# Side-chain swaps in a nanobody against bacterial phosphoribosylglycinamide formyltransferase

Target, a bacterial phosphoribosylglycinamide formyltransferase or one domain of it: MEGSHKTISSAAGLALLHQVRDVCRELPESVEKVDGFGHTTFRVGDKPFVFMGEQADGVSISVKADKETQAFLLEKGPYTRTPYIGQHGWVSVSPPEGVPWEELRELIVEGYGRTAPKRLLKKLLDGGKLSSEGQG

Starting nanobody: QVQLVESGGGLVQPGGSLRLSCAASGRALKALLMNWVRQPPGKGLEWVSGIFKRSGVTTYADSVEGRFTIIRDNDKKMVYLQMTSLKTEDTAVYYCARTKRDLGILRYEGQGTQVTVSS

Backbone model:
Amino acid sequence: MEGSHKTISSAAGLALLHQVRDVCRELPESVEKVDGFGHTTFRVGDKPFVFMGEQADGVSISVKADKETQAFLLEKGPYTRTPYIGQHGWVSVSPPEGVPWEELRELIVEGYGRTAPKRLLKKLLDGGKLSSEGQG
Amino acid sequence: QVQLVESGGGLVQPGGSLRLSCAASGRALKALLMNWVRQPPGKGLEWVSGIFKRSGVTTYADSVEGRFTIIRDNDKKMVYLQMTSLKTEDTAVYYCARTKRDLGILRYEGQGTQVTVSS
Repeated sequence: MEGSHKTISSAAGLALLHQVRDVCRELPESVEKVDGFGHTTFRVGDKPFVFMGEQADGVSISVKADKETQAFLLEKGPYTRTPYIGQHGWVSVSPPEGVPWEELRELIVEGYGRTAPKRLLKKLLDGGKLSSEGQG
Repeated sequence: QVQLVESGGGLVQPGGSLRLSCAASGRALKALLMNWVRQPPGKGLEWVSGIFKRSGVTTYADSVEGRFTIIRDNDKKMVYLQMTSLKTEDTAVYYCARTKRDLGILRYEGQGTQVTVSS
């Protein structure tokens, strides 16, 4: 049972939430929704790929990975297996202070990739701009 | 320093097969998504396929789905495009491209590799 009615309200929690919102804004048809337990979720096709919540000891973020990525992250730390849904490759970090934002961002986008219908993944990539880097 | 180097192109007959290679170095090794794009003669660049770094989730343009396979080998620092059932419309210069921090931007750095499908 995911059982927390925790609104994200700390400065650190809101800062992380804003970063998550920024990356999800780039992900076609992603939707932010507070679930029945008070978690802030990010979903595509009505399936979650990110959960966030806040308890007395700080903000937490959970992301949908696969079992191989989960095993690596659990070994490396500071990630733990997400309660109840960890059998589906989810990992959590609370608080995320030891994790670089770019690492979390990549895990979020990969979670979207694991969750979104192929139509939306094509939309994300087909809309890309092409540029030459380092013309030297 | 980022470098992407394509190889493996050539002349093949319709229905033939070819495997393109992309050697990655520098920041390209850490790219969240690696992609193949192509430029047909007299046309702009078009996206062909992409693959994620960790999950290995792949996606393909409709025109190549079922015929092309993108493969990413992080240990060997290689991305491949296995092409089968080639058609004349697959004729193009093929480039390996990485995703920048902005997911809407793909960056290529190599000269590309020419694929010509002709009888």

The site was largely helical. Target residues Glu106, Val109, Glu110 and Gly113 lay along one helix, with Glu26 nearby, while a second helical stretch presented Lys118, Leu121, Lys122 and Leu125. Beyond it, a strand from Lys129 to Glu133 paired with the backbone of the nanobody's third binding loop, CDR3.

All structures and effects on binding described here were computed, and none was measured. Numbering is sequential along each chain and follows no antibody scheme. Each step swapped residues in the baseline, the best nanobody up to that point, and was judged against it.

## Step 1: R107P

The predicted effect of R107P was strongly negative, and the swap was dropped. Binder Arg107 had rested against target Glu133 and formed a salt bridge with it, whereas the proline variant could not be placed reliably. Proline has no charge and restricts the backbone, so it may have both removed the bridge and distorted the strand pairing on either side.

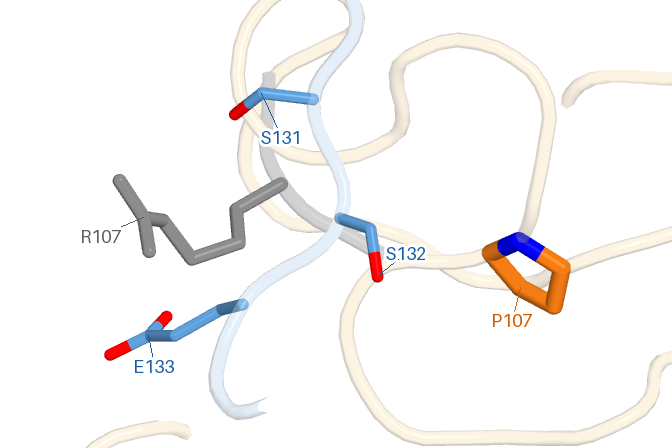
R107P laid onto the earlier design's pose, with the old side chain gray, the new one orange, and target Ser131, Ser132 and Glu133 blue. Only one of the repeated predictions is pictured each time, with dashes for its possible hydrogen bonds; the text goes by what most predictions agree on, which may be fewer bonds.

## Step 2: F52M

F52M left predicted binding about the same, so the baseline stood. Binder Phe52 had covered target Val109, Glu110 and Gly113. Methionine kept the latter two contacts, and binder Trp47 gained a hydrogen bond to the backbone of target Leu125. A flexible, nonpolar side chain apparently could stand in for the ring.

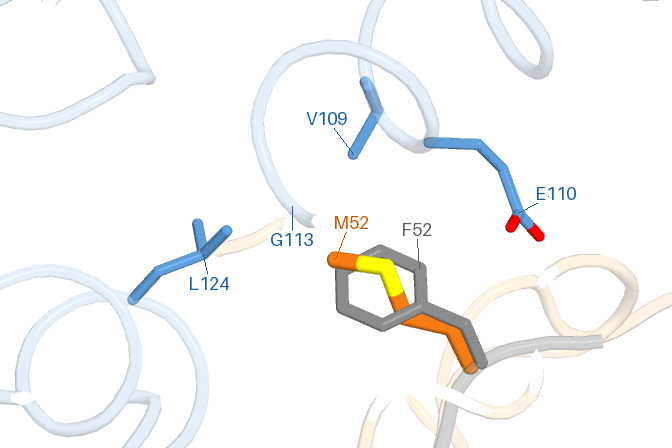
F52M beside target Val109, Glu110, Gly113 and Leu124.

## Step 3: L32K

L32K was predicted to weaken binding greatly and was discarded. Binder Leu32 had nestled against target Glu106, Val109 and Glu110, but with lysine no dependable binding arrangement emerged. Although the glutamates might seem to invite a positive charge, this position probably faced their nonpolar stems and the valine, where burying a charge would be costly.

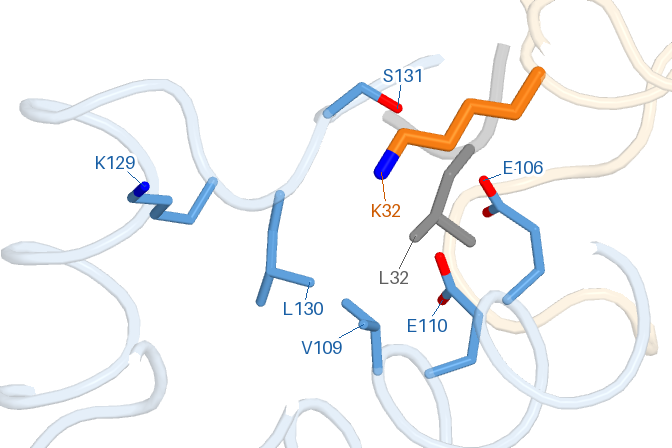
L32K with target Glu106, Val109, Glu110 and Lys129 to Ser131.

## Step 4: R54L and L106I

With R54L and L106I together, the modelled interface improved, and both entered the baseline. Binder Leu54 kept the arginine's packing and backbone hydrogen bond with target Glu110. Binder Ile106, like the leucine, lay against target Leu130 and paired with the backbone of Lys129 and Ser131.

Elsewhere, binder Lys53 gained a backbone hydrogen bond to target Glu110, while binder Arg101 settled against target Glu102 and came near the like charge of target Arg105. The benefit may have come from a subtle adjustment of fit, and neither swap could be credited alone.

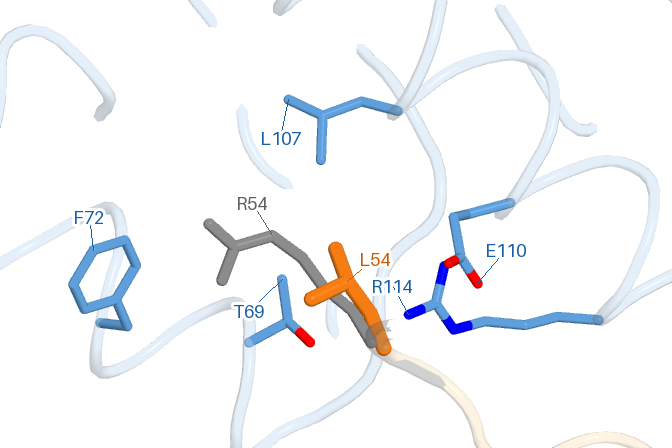
R54L among target Thr69, Phe72, Leu107, Glu110 and Arg114.

## Step 5: L103N

The modelled interface deteriorated sharply with L103N, which was not kept. Binder Leu103 had made a backbone hydrogen bond to target Glu26 and fitted against Glu26, Val109 and Leu124. The asparagine variant had no trustworthy placement. Since the two side chains are similar in size, the likely problem was a polar amide in a largely nonpolar spot.

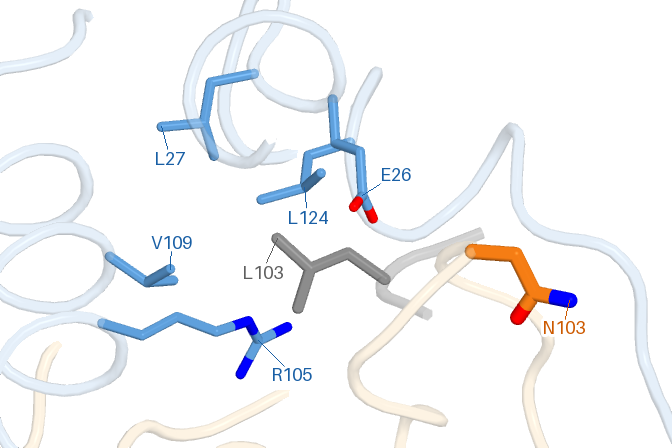
L103N overlaid on the earlier pose, with target Glu26, Leu27, Arg105, Val109 and Leu124.

## Step 6: G50L

G50L had a large negative predicted effect, so glycine stayed. Binder Gly50 had only grazed target Leu125. Leucine made fuller contact, but binder Leu33 and Thr59 lost their packing against that same residue, and binder Trp47 lost its own against target Asp126. The added bulk seems to have displaced its neighbours, costing more than it contributed.

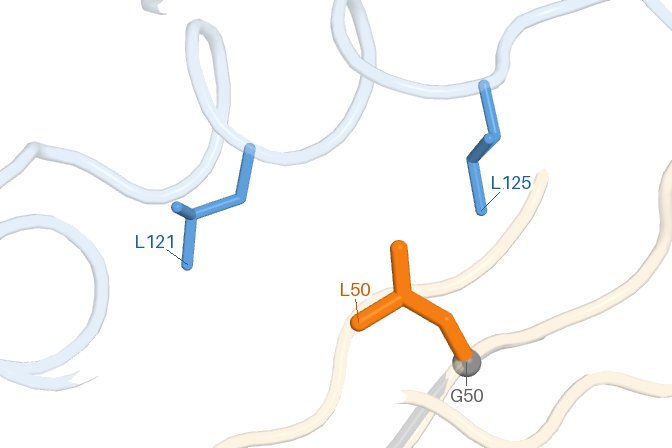
G50L next to target Leu121 and Leu125.

## Step 7: V57T and I106L

Combining V57T with I106L was predicted to weaken binding severely, and neither was retained. Binder Val57 had touched target Gly113, and binder Ile106 had lain along the target strand against Leu130. The variant's position on the target was uncertain. Leucine at 106 had been compatible with the starting interface, which casts some suspicion on threonine's polar hydroxyl, but the swaps were not tested separately.

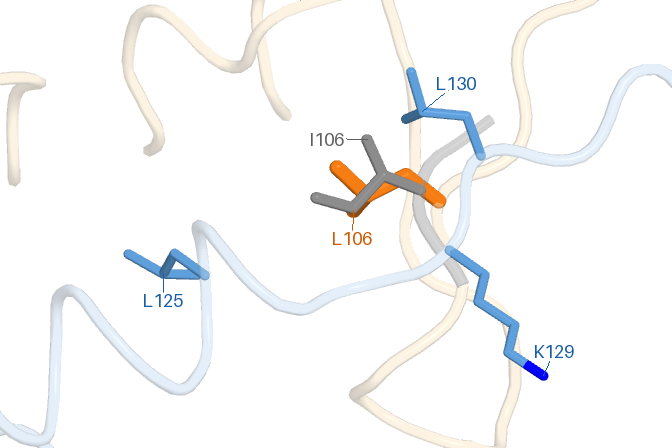
I106L with target Leu125, Lys129 and Leu130.

## Step 8: L32I

L32I was predicted to strengthen binding greatly and joined the baseline. Isoleucine met the same target residues as leucine: Glu106, Val109 and Glu110. The new contacts arose elsewhere, as binder Phe52, Leu54 and Ile106 reached target Leu121, Glu106 and Gly128, respectively. Isoleucine branches closer to the backbone, and that shape may have let the whole nanobody sit more snugly.

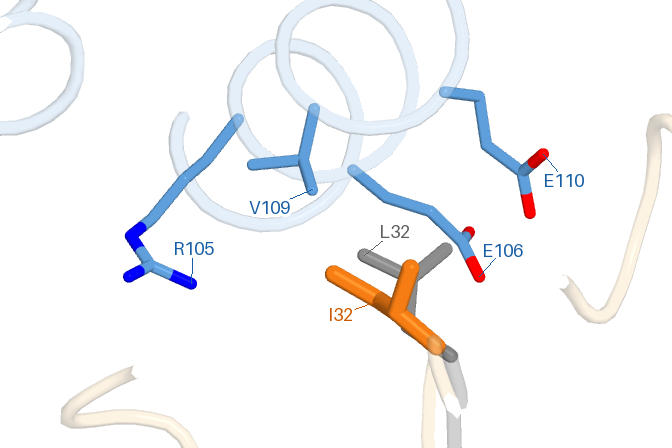
L32I against target Arg105, Glu106, Val109 and Glu110.

## Step 9: L33I

For L33I the predicted effect was positive, and the swap was carried forward. Both side chains leaned on target Leu125, while binder Thr59 lost its contact with that residue. These contacts did not explain the gain.

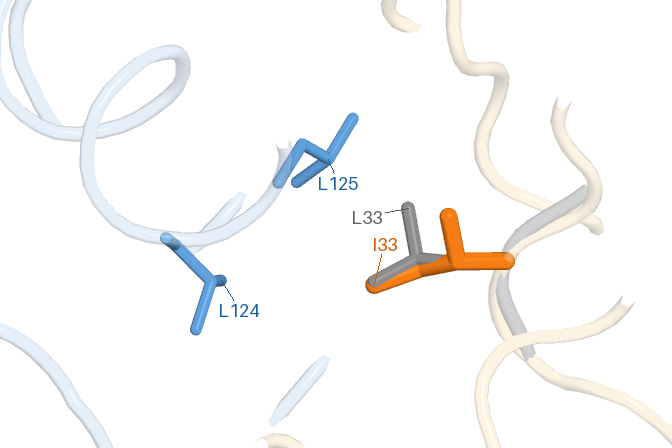
L33I beside target Leu124 and Leu125.

## Step 10: D102T

D102T was essentially neutral for predicted binding, leaving the baseline unchanged. Binder Asp102 had sat near the like charge of target Glu26. Threonine only brushed that glutamate, and binder Leu103 gained contact with target Leu27. Removing the apparent repulsion brought no clear benefit, perhaps because it had cost little to begin with.

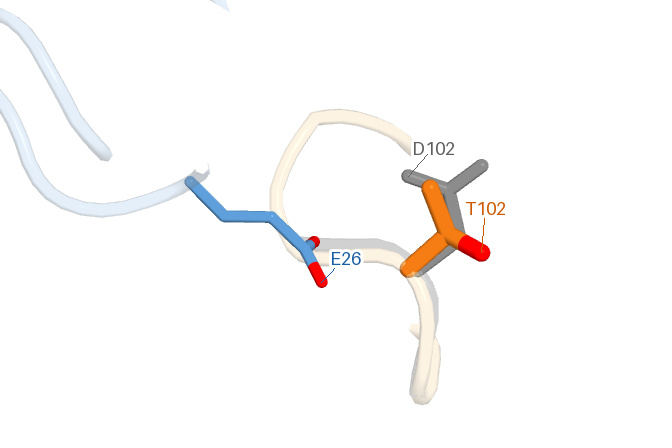
D102T near target Glu26.

## Step 11: L103S

L103S made the modelled interface deteriorate badly and was set aside. In this baseline, binder Leu103 had pressed against target Glu26 and Val109, with a backbone hydrogen bond to the former. The serine variant yielded no convincing complex. Taken with asparagine, this suggested that the position needed nonpolar bulk, since either replacement could in principle have made the backbone bond.

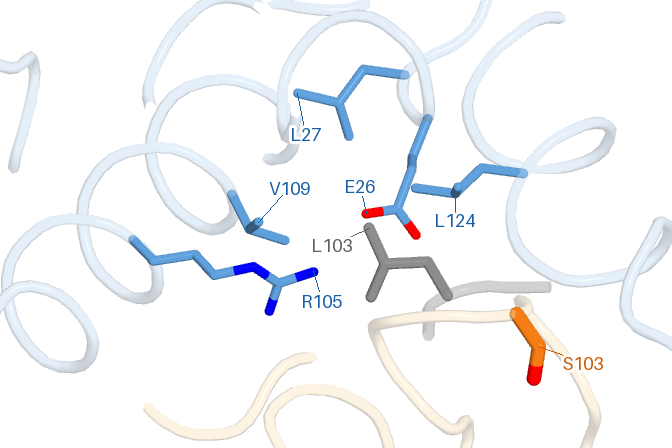
L103S superimposed on the earlier pose, with target Glu26, Leu27, Arg105, Val109 and Leu124.

## Step 12: I106F

The predicted effect of I106F was negative, so isoleucine remained. Binder Phe106 preserved the backbone pairing with target Lys129 and Ser131 and the contact with Leu130, and it also reached Leu125 and Gly128. Binder Thr59 regained target Leu125 as well. The extra contacts did not account for the decline, though the large ring may have fitted awkwardly beside the strand.

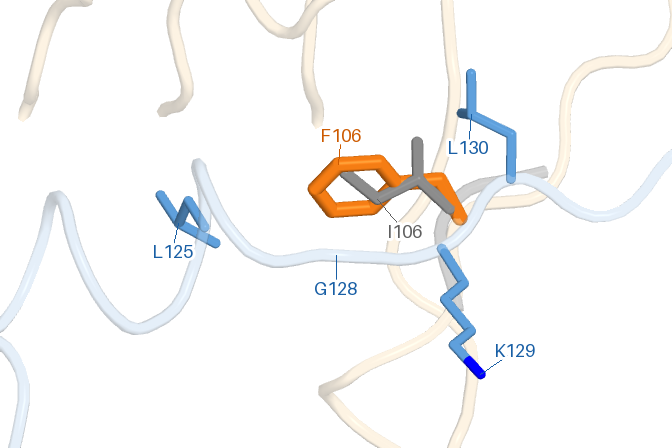
I106F among target Leu125, Gly128, Lys129 and Leu130.

## Step 13: G104A

Predicted binding hardly changed with G104A, and the baseline kept glycine. Both residues formed the same backbone hydrogen bond with target Lys129. That interaction needs no side chain, and there appeared to be room for a methyl group.

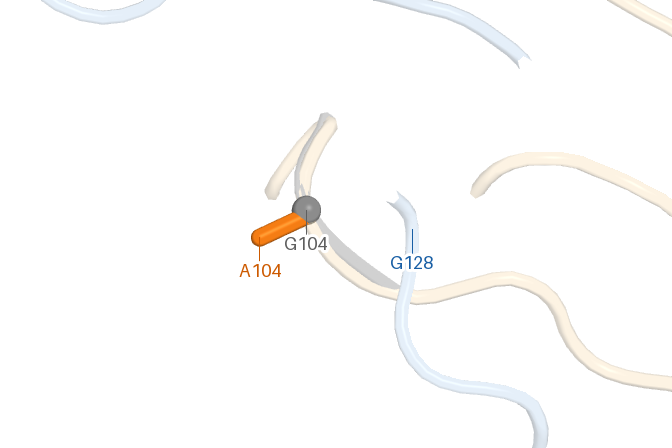
G104A next to target Gly128.

## Step 14: I32N

I32N was predicted to weaken binding and was not adopted. Binder Asn32 still touched target Glu106 and Val109 but lost the isoleucine's contact with Glu110, while binder Leu103 picked up target Leu27. As with lysine, a polar group seemed poorly suited to this patch of helix.

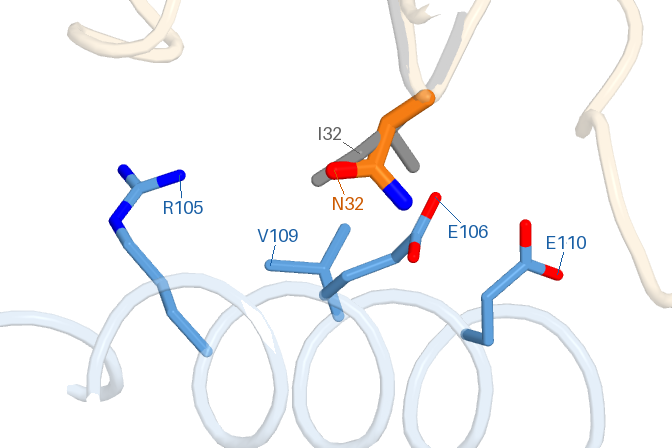
I32N with target Arg105, Glu106, Val109 and Glu110.

## Step 15: F52H

With F52H the modelled interface deteriorated steeply, and phenylalanine was retained. Binder Phe52 had by now spanned both helical stretches, touching target Val109, Glu110, Gly113, Leu121 and Leu125. The histidine variant could not be positioned with confidence. Because methionine had been tolerated in an earlier baseline, nonpolar character probably mattered more than having a ring.

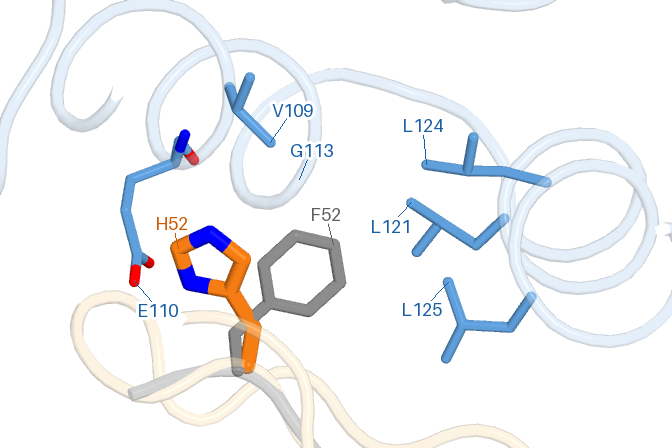
F52H laid onto the earlier pose, with target Val109, Glu110, Gly113, Leu121, Leu124 and Leu125.

## The design with L32I, L33I, R54L and L106I

The best design carried these four swaps and was predicted to bind far better than the starting nanobody.

Final sequence: QVQLVESGGGLVQPGGSLRLSCAASGRALKAIIMNWVRQPPGKGLEWVSGIFKLSGVTTYADSVEGRFTIIRDNDKKMVYLQMTSLKTEDTAVYYCARTKRDLGIIRYEGQGTQVTVSS

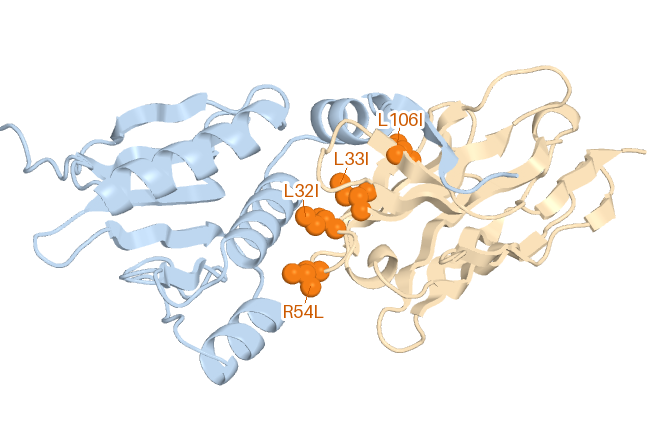
The whole final complex, with the target pale blue, the binder pale orange, and side chains that differ from the start as orange spheres.

## What this target wants from a binder

The predictions favored well-fitted nonpolar side chains against the target's helices, despite the many charges there. On the binder, that meant isoleucine at 32 and leucine at 103 around target Val109, isoleucine at 33 against target Leu125, and phenylalanine at 52, where methionine was comparable when tried. Binder Leu54 and Ile106 were favored as a pair.

Along the target strand, the preferred design paired its backbone through positions 104, 106 and 108, with binder Arg107 against target Ser132 and Glu133. Salt bridges joined binder Lys53, Asp62, Glu65 and Arg101 to target Glu106, Lys122, Lys118 and Glu102, respectively, although no swap tested them. Binder position 102 tolerated threonine and position 104 alanine, without gain.

The predictions argued against polar or charged side chains at binder positions 32, 52 and 103, proline at 107, and the bulk of leucine at 50 or phenylalanine at 106. They also disfavored V57T combined with I106L. Overall, they favored keeping the strand pairing intact and refining the shape of nonpolar side chains already in contact with the target.